Mutational analysis of an antibody Fv against a Burkholderiaceae DUF3022 domain-containing protein

Target, the DUF3022 domain-containing protein: MIQTELEQRIEEIELALAGIFESPKAPRVSSYDEGARLFIQLSWVMESHRDTSLDARCIVTIAFTKPQISRYAALDTAQRRVFQERLSAWVRAAFSERQSPPELQGDCAVELAAHDGLFDVPPAPSSY

Starting Fv: VH: QVQLQESGPGLVKPSQTLSLTCSFSGFSLTVSTYRVGWIRQPSGKGLEWLAYIYSDGSTNYNPSLKSRLTISKDTSKNQVSLKITSVTAADTAVYFCARTDNKWIAYWGQGTLVTVSS VL: DIQMTQSTSSLSASVGDRVTITCRASQRVGNDVAWYQQKPGKAVKLLIYYADDLYSGVPSRFSGSGSGTDYTLTISSLQQEDFATYFCQQRKKLPLTFGQGTKLEIK

Predicted structure:
């Protein structure tokens, strides 16, 4: 199976996010495509139990626009690593400030929309 | 409690426009994480996703029905509407309104039957 | 579009049986699979999301498994209330698509 370059770029972001929270069980990261937006969802276990149906789970969903993904893909390797660190730090900070949904209780879930500023990575120094 | 209820015409003649309304309670579509959508099921057949509408008013449609679909919302009335133009017998189905929970379709109405018959 | 195929349209079983329902995706969908239960006259219920995560309020006798393209829903000890039609669904890419359903009937 041959991955497209775009799939490889998305996988880089998934891998960067997979380890940002401690989890006693392997975390899950997936991406799904809803037309104008790409979503990356991270799910992990905060607290494991003998009865696994009692595991305390958290989910973070990050919405990206298709232009934002294209901006990331256009970065060079060093710039992509900077972006990955920025994204990871931003996700950790946003999760620690958790917003409770007004209508539902019980789930540890946060939805984030990636802002354009995350993608403002300086170019490598060169002839400029 | 999250609840959704579909209402529709019951019977529609071929070539007319089918209009459906979903009235919901227990949540607001102003919350950016929610999507409300329509799914239909012809008798004895599988489920077919038709459309989503998002809190910002953007939409996604099943391309198999192309330009025949229009989904819209009235946030102040807690309603989402679907129109299907130029209906045929193939549009006879039970129509469900549904909302996501964490991007999974979790809350469904009980459905409303629409029959397209001359 | 991603096709979801449930090769068995109807399955007969008795209370207490272990039942397995299968679903195949036409391309890789990873963990972006859900399972639903449908009974006549009732709202459809989400059972499993993320391929194997149990939705809130769903009995622990239900479980999901699979990755890539092949998925299963298992009921470990069938109860009277479990006779229904079961659908798989992918969310990996729009349009969302469902399997054709497997009707579970009393033997």
């Amino acid at each position: 199976m041959i991955q497209t370059e775009l799939e490889q770029r998305i996988e880089e972001i998934e891998l960067a996010l997979a380890g940002i929270f401690e989890s006693p069980k392997a975390p899950r990261v997936s991406s799904y495509d809803e037309g104008a937006r790409l979503f990356i969802q991270l799910s992990w276990v905060m607290e494991s139990h003998r009865d696994t149906s009692l595991d305390a789970r958290c989910i973070v969903t990050i919405a990206f626009t298709k232009p934002q993904i294209s901006r990331y893909a256009a970065l060079d390797t060093a710039q992509r690593r900077v972006f990955q660190e920025r994204l990871s730090a931003w996700v950790r900070a946003a999760f620690s400030e958790r917003q409770s949904p007004p209508e539902l209780q019980g789930d540890c879930a946060v939805e984030l929309a990636a802002h354009d500023g995350l993608f403002d990575v300086p170019p490598a120094p060169s002839s400029y | 409690q999250v609840q959704l209820q579909e209402s529709g015409p019951g019977l529609v003649k071929p070539s007319q426009t089918l209009s459906l309304t979903c009235s919901f309670s227990g949540f607001s579509l102003t919350v950016s994480t929610y999507r409300v959508g329509w799914i239909r099921q012809p008798s004895g057949k599988g489920l077919e996703w038709l459309a989503y509408i998002y809190s910002d008013g953007s939409t996604n449609y099943n391309p198999s029905l192309k330009s025949r679909l229009t989904i819209s919302k009235d946030t102040s009335k807690n309603q989402v509407s679907l129109k299907i133009t130029s209906v045929t017998a193939a549009d006879t189905a039970v129509y469900f309104c549904a909302r996501t929970d964490n991007k999974w379709i979790a809350y469904w109405g009980q459905g409303t039957l629409v029959t397209v018959s001359s | 579009d991603i096709q979801m195929t449930q090769s068995t349209s109807s399955l007969s079983a008795s209370v207490g049986d272990r039942v397995t329902i299968t679903c195949r995706a036409s391309q890789r969908v990873g963990n972006d699979v859900a399972w639903y239960q449908q009974k006549p006259g009732k709202a459809v219920k989400l059972l499993i999301y993320y391929a194997d995560d149990l939705y809130s309020g769903v009995p622990s006798r239900f479980s999901g498994s699979g990755s890539g393209t092949d998925y299963t829903l298992t009921i470990s000890s069938l109860q009277q209330e479990d006779f229904a039609t079961y659908f798989c669904q992918q969310r990996k890419k729009l349009p969302l698509t469902f399997g054709q359903g497997t009707k579970l009937e009393i033997k």

Binder residues carry the prefix H: (heavy) or L: (light) and are numbered sequentially along each chain, while target residues have no prefix. All structures and effects on binding are computed, not measured.

The site consists mainly of β-strands. Initially, the heavy chain forms salt bridges with E34, R37 and E111. In the light chain, CDR-L1 reaches S30, CDR-L2 pairs two aspartates with R28 and one of them with R57, and CDR-L3 runs alongside S31 to E34. Each step is compared with the parent sequence, the best design so far, and only improvements are carried forward.

In step 1, H:S58N+L:R91F is predicted to give a far worse interface than the start. In the parent sequence, H:S58 in CDR-H2 hydrogen-bonds to R37, while L:R91 in CDR-L3 lies against Y32 and hydrogen-bonds to Q41. The mutant cannot be placed reliably on the target, and neither mutation can be blamed alone.

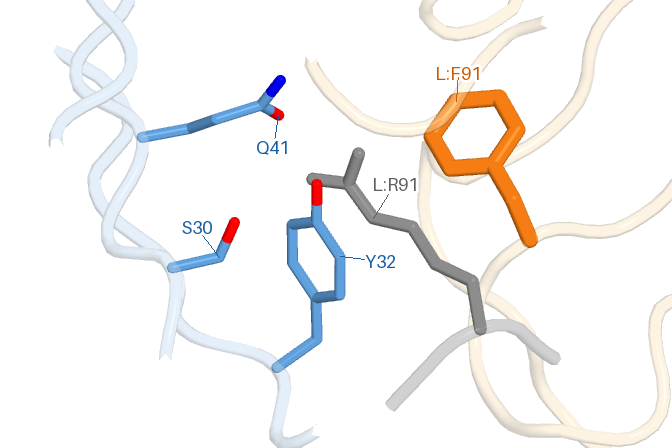
L:R91F near S30, Y32 and Q41, with the old side chain gray, the new one orange and target residues blue. Here and below, any dashes link polar atoms that lie close in one sampled model; the text follows the consensus of the predictions, so the two can differ.

In step 2, L:G30S+L:D32N is expected to help binding and is carried forward. In CDR-L1, L:S30 grazes target S30, where glycine made no steady contact. L:N32 trades the aspartate's hydrogen bond to S30 for one to the S31 backbone. A neutral amide, which can both donate and accept hydrogen bonds, may suit this strand better, although the two mutations are not separated. The gain comes despite losses elsewhere, including the salt bridge from L:D53 to R57.

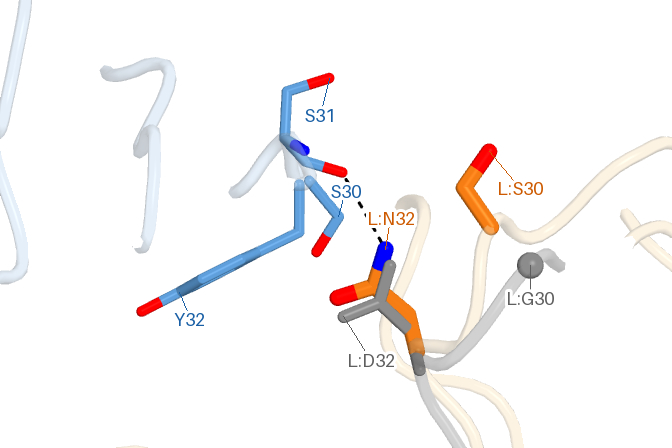
L:G30S+L:D32N near S30, S31 and Y32.

For step 3, L:K92Q, the computed call is worse. The CDR-L3 lysine hydrogen-bonds to both the side chain and backbone of S31. Glutamine keeps only the main-chain bond with D33, which suggests that the grip on S31 matters.

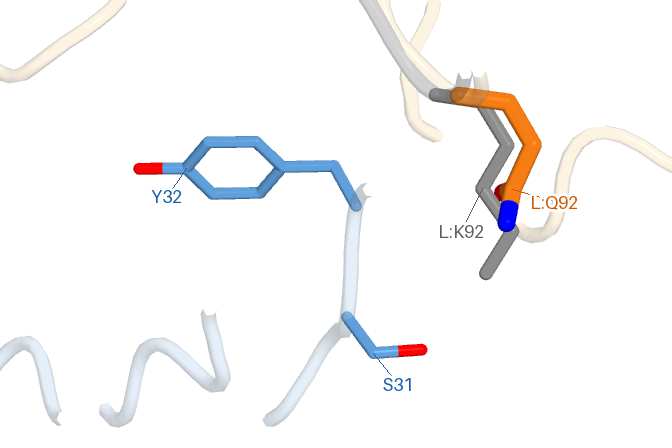
L:K92Q near S31 and Y32.

After L:S30V+L:R91G in step 4, predicted affinity is reduced. Valine, like serine, only brushes S30, while glycine gives up the Q41 bond and most contact with Y32. The binder shifts, gaining salt bridges to E103 and R57 but losing the one from H:K103 to E111. The cost cannot be assigned to either mutation.

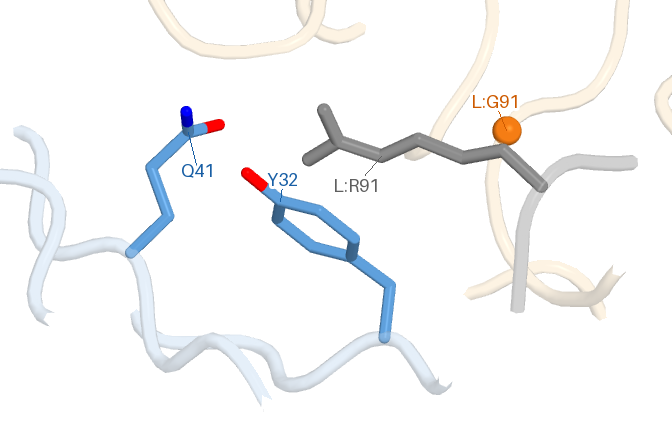
L:R91G near Y32 and Q41.

In step 5, L:K92S is flagged as probably looser than the parent sequence in the model. Serine preserves the backbone bond with D33 but loses both bonds to S31, perhaps for lack of lysine's reach or charge. A new bond from L:R91 to S30 does not compensate.

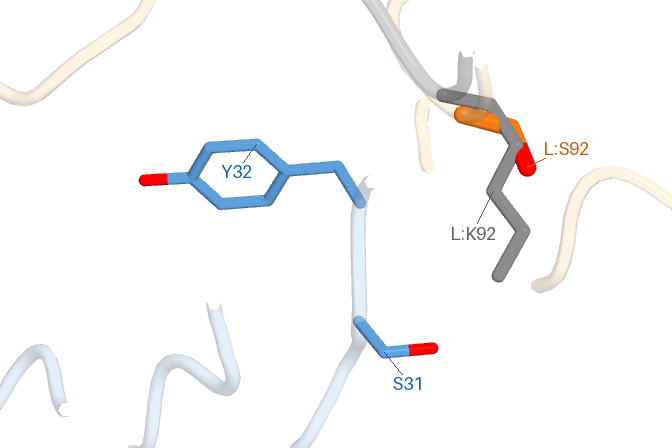
L:K92S near S31 and Y32.

With L:Y50T in step 6, the computed interface is about as good as that of the parent sequence. The CDR-L2 tyrosine rests against R28 and hydrogen-bonds with R28, S30 and the Q41 backbone, whereas threonine makes no lasting contact. The contacts do not explain why this loss is tolerated.

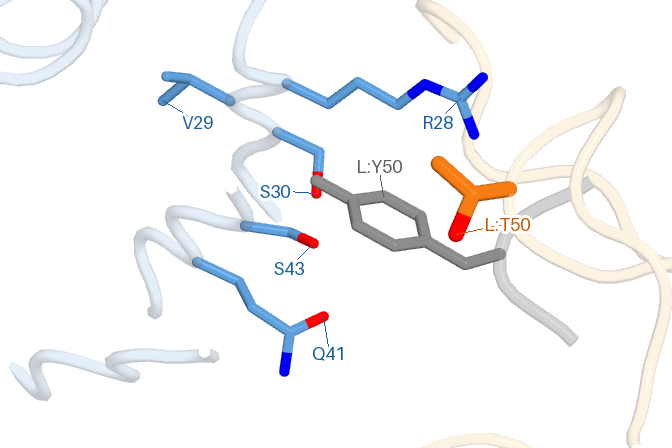
L:Y50T near R28, V29, S30, Q41 and S43.

In step 7, L:K92L is predicted to hinder binding severely. Where lysine bonded to S31 and D33, the leucine variant yields no dependable bound structure. Its side chain cannot form hydrogen bonds, and together with the glutamine and serine results this suggests a preference for a long, charged donor.

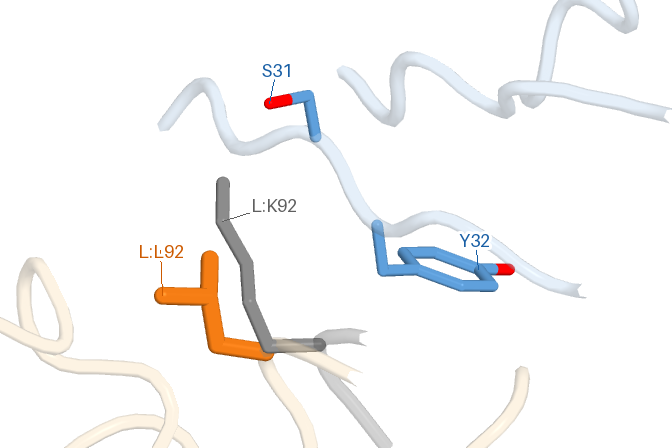
L:K92L near S31 and Y32.

For step 8, L:L94R, the prediction is weaker binding. Arginine keeps this CDR-L3 position's backbone bond with D33 and its contact with E34, and also reaches G35, but it forms no salt bridge. H:R35 no longer packs against E34, nor H:T33 against E111, although CDR-H3 gains contacts with Q41 and T61. A second arginine may crowd an acid that H:R35 already serves.

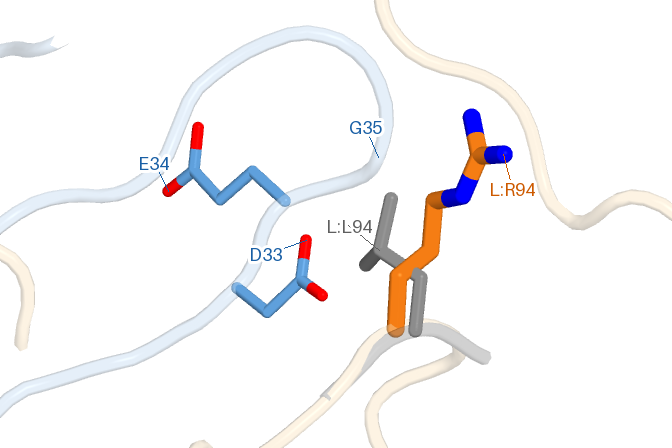
L:L94R near D33, E34 and G35.

After L:S30T in step 9, modelled affinity is unchanged. Both residues only skim target S30, so the added methyl group appears to find nothing to engage.

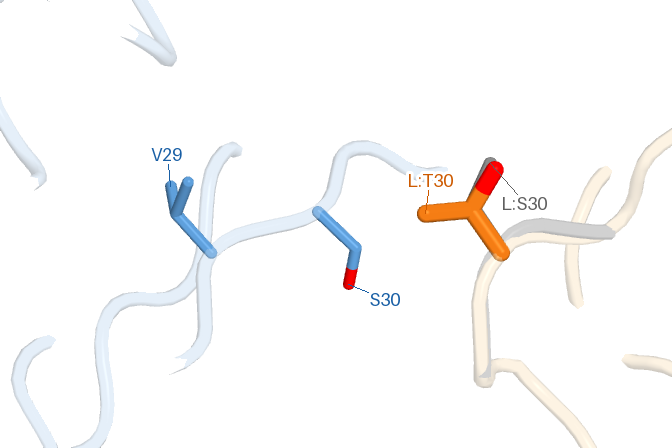
L:S30T near V29 and S30.

In step 10, L:R91V is predicted to be indistinguishable from the parent sequence. Valine loses the Q41 bond and most of the packing against Y32. The binder shifts, giving up the H:K103 salt bridge to E111 and the L:Y50 bond to R28. New contacts from H:Y54 and H:S58 to R37, and from L:K93 to D33, may offset these losses.

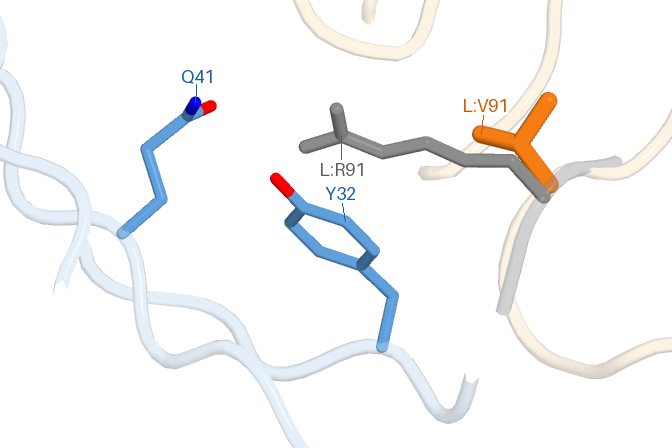
L:R91V near Y32 and Q41.

With L:D53I in step 11, the computed interface is better, and the mutation is retained. This CDR-L2 position gives up a salt bridge with R28 and instead lies against R57 and I59. A branched hydrocarbon plausibly suits I59 and the aliphatic stem of R57, while L:D52 remains available to R28. L:Y49 also meets I59, and the backbones of H:N102 and L:S30 gain bonds to Q41 and S30, respectively, although L:L94 loses its bond with D33.

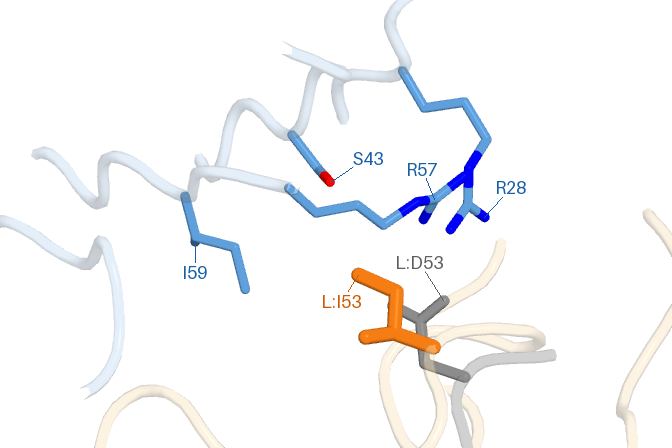
L:D53I near R28, S43, R57 and I59.

In step 12, H:T33G is expected to be binding-neutral. The CDR-H1 threonine packs against E111 and hydrogen-bonds to it, whereas glycine hardly reaches it. L:L94 regains its D33 bond as light-chain contacts with I59 and R28 loosen. The threonine's hold on E111 thus appears dispensable.

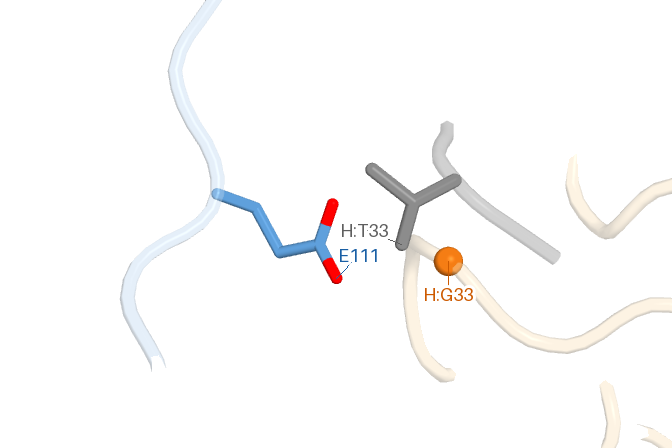
H:T33G near E111.

For step 13, H:D101T, the computed call is no difference. Either residue at this CDR-H3 position makes only marginal contact with E111, so there may be little repulsion to relieve. Gains elsewhere, such as a bond from H:N102 to T61, come with lost packing at I59 and S30.

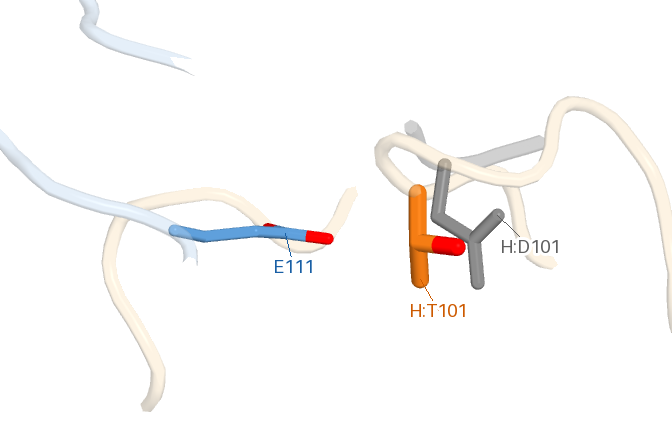
H:D101T near E111.

After L:R91M in step 14, predicted affinity is sharply reduced. In the current parent sequence, the arginine lies against Y32 and forms a salt bridge with E34. Methionine keeps only the packing, and the CDR-L1 bonds to S30 and the S31 backbone also disappear. Lost charge may contribute, but valine was tolerated in an earlier parent sequence, so the cost probably depends on how the surrounding interface resettles.

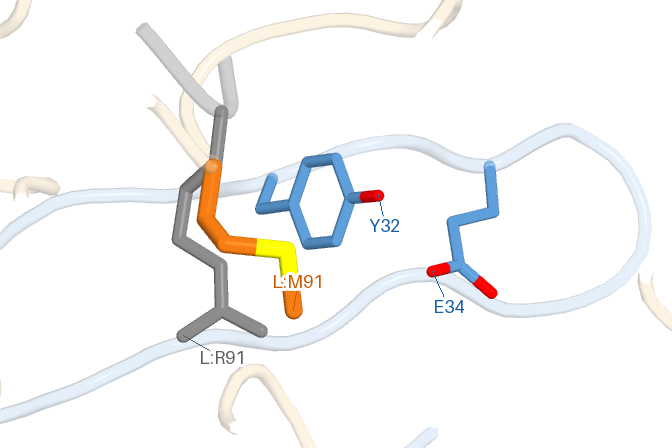
L:R91M near Y32 and E34.

In step 15, H:K103G is flagged as probably tighter in the model and joins the parent sequence. The CDR-H3 lysine, by now paired with D107, gives way to a glycine that just grazes Y32. L:L94 recovers its backbone bond with D33, and L:Y49 leaves I59. Less bulk or more backbone freedom may let the loop settle, but the contacts alone do not account for the gain.

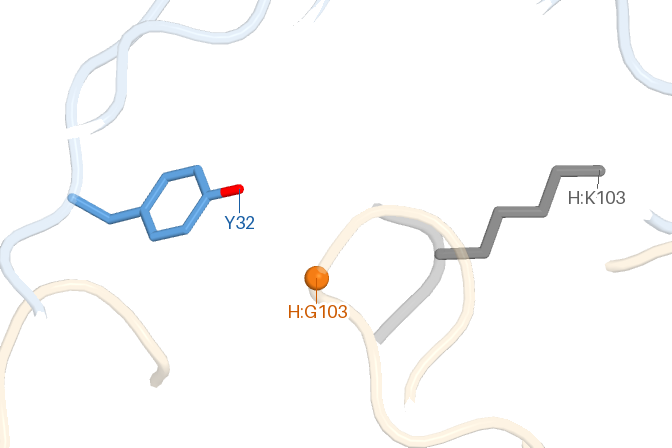
H:K103G near Y32, with the old binder laid onto the new pose.

With H:G26I in step 16, the computed interface is about equal to that of the parent sequence. The CDR-H1 glycine lightly touches E103, and isoleucine has no stable partner. Contacts from H:Y34 to E103 and L:Y55 to Q105 are lost while others form at E34 and Y32, possibly an even trade.

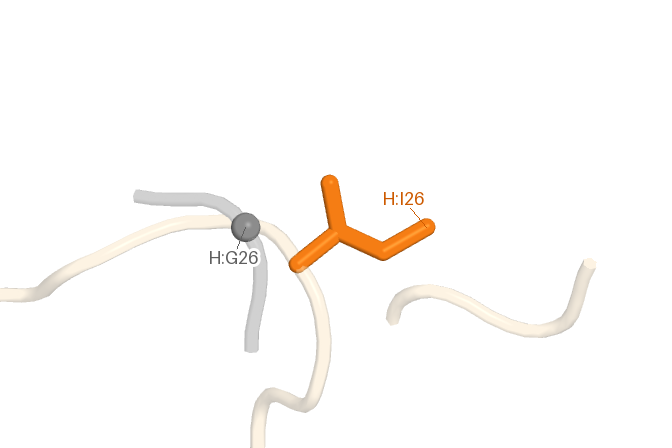
H:G26I, with no target residue close enough to be drawn.

In step 17, L:N31W is predicted to leave binding unaffected. Both side chains at this CDR-L1 position rest against R28, so the larger ring appears to add little. The heavy chain gains contacts with E103, L104 and E111, while L:K92 loses its bond to the S31 side chain.

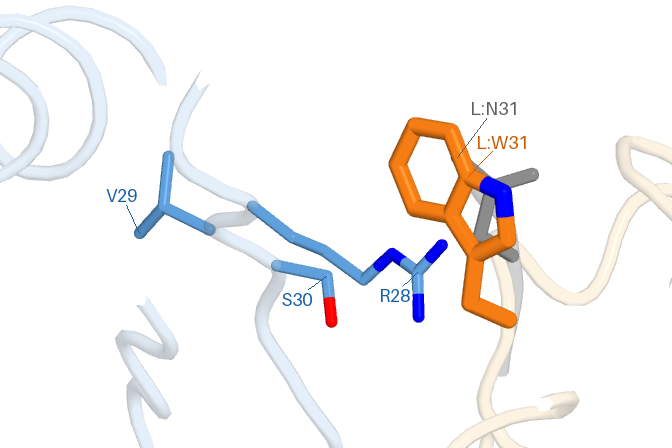
L:N31W near R28, V29 and S30.

The best design overall carries H:K103G+L:G30S+L:D32N+L:D53I. Its interface is modelled with confidence, and it is predicted to bind far better than the start.

Final Fv: VH: QVQLQESGPGLVKPSQTLSLTCSFSGFSLTVSTYRVGWIRQPSGKGLEWLAYIYSDGSTNYNPSLKSRLTISKDTSKNQVSLKITSVTAADTAVYFCARTDNGWIAYWGQGTLVTVSS VL: DIQMTQSTSSLSASVGDRVTITCRASQRVSNNVAWYQQKPGKAVKLLIYYADILYSGVPSRFSGSGSGTDYTLTISSLQQEDFATYFCQQRKKLPLTFGQGTKLEIK

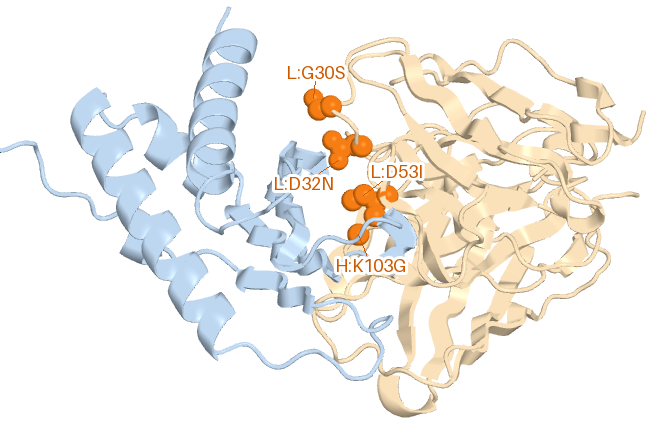
The final complex, with the target pale blue, the binder pale orange and side chains that differ from the start as orange spheres.

The predictions favor a binder that follows the strand from S30 to E34 with hydrogen bonds. This means lysine at L:92 for S31, backbone bonds from L:92 and L:94 to D33, and asparagine at L:32, tested together with serine at L:30. Arginine is the safest choice at L:91, beside Y32 and Q41. The final model also pairs H:R35 with E34, H:D56 with R37 and L:D52 with R28, although none of these positions is varied.

Not every salt bridge is worth keeping, as the predictions prefer hydrophobic isoleucine to aspartate at L:53, beside R57, and glycine to lysine at H:103. They are indifferent to the substitutions tried at H:26, H:33, H:101, L:31 and even the well-connected L:50. They disfavor glutamine, serine and especially leucine at L:92, methionine at L:91, and arginine in place of leucine at L:94, despite the acidic residues nearby.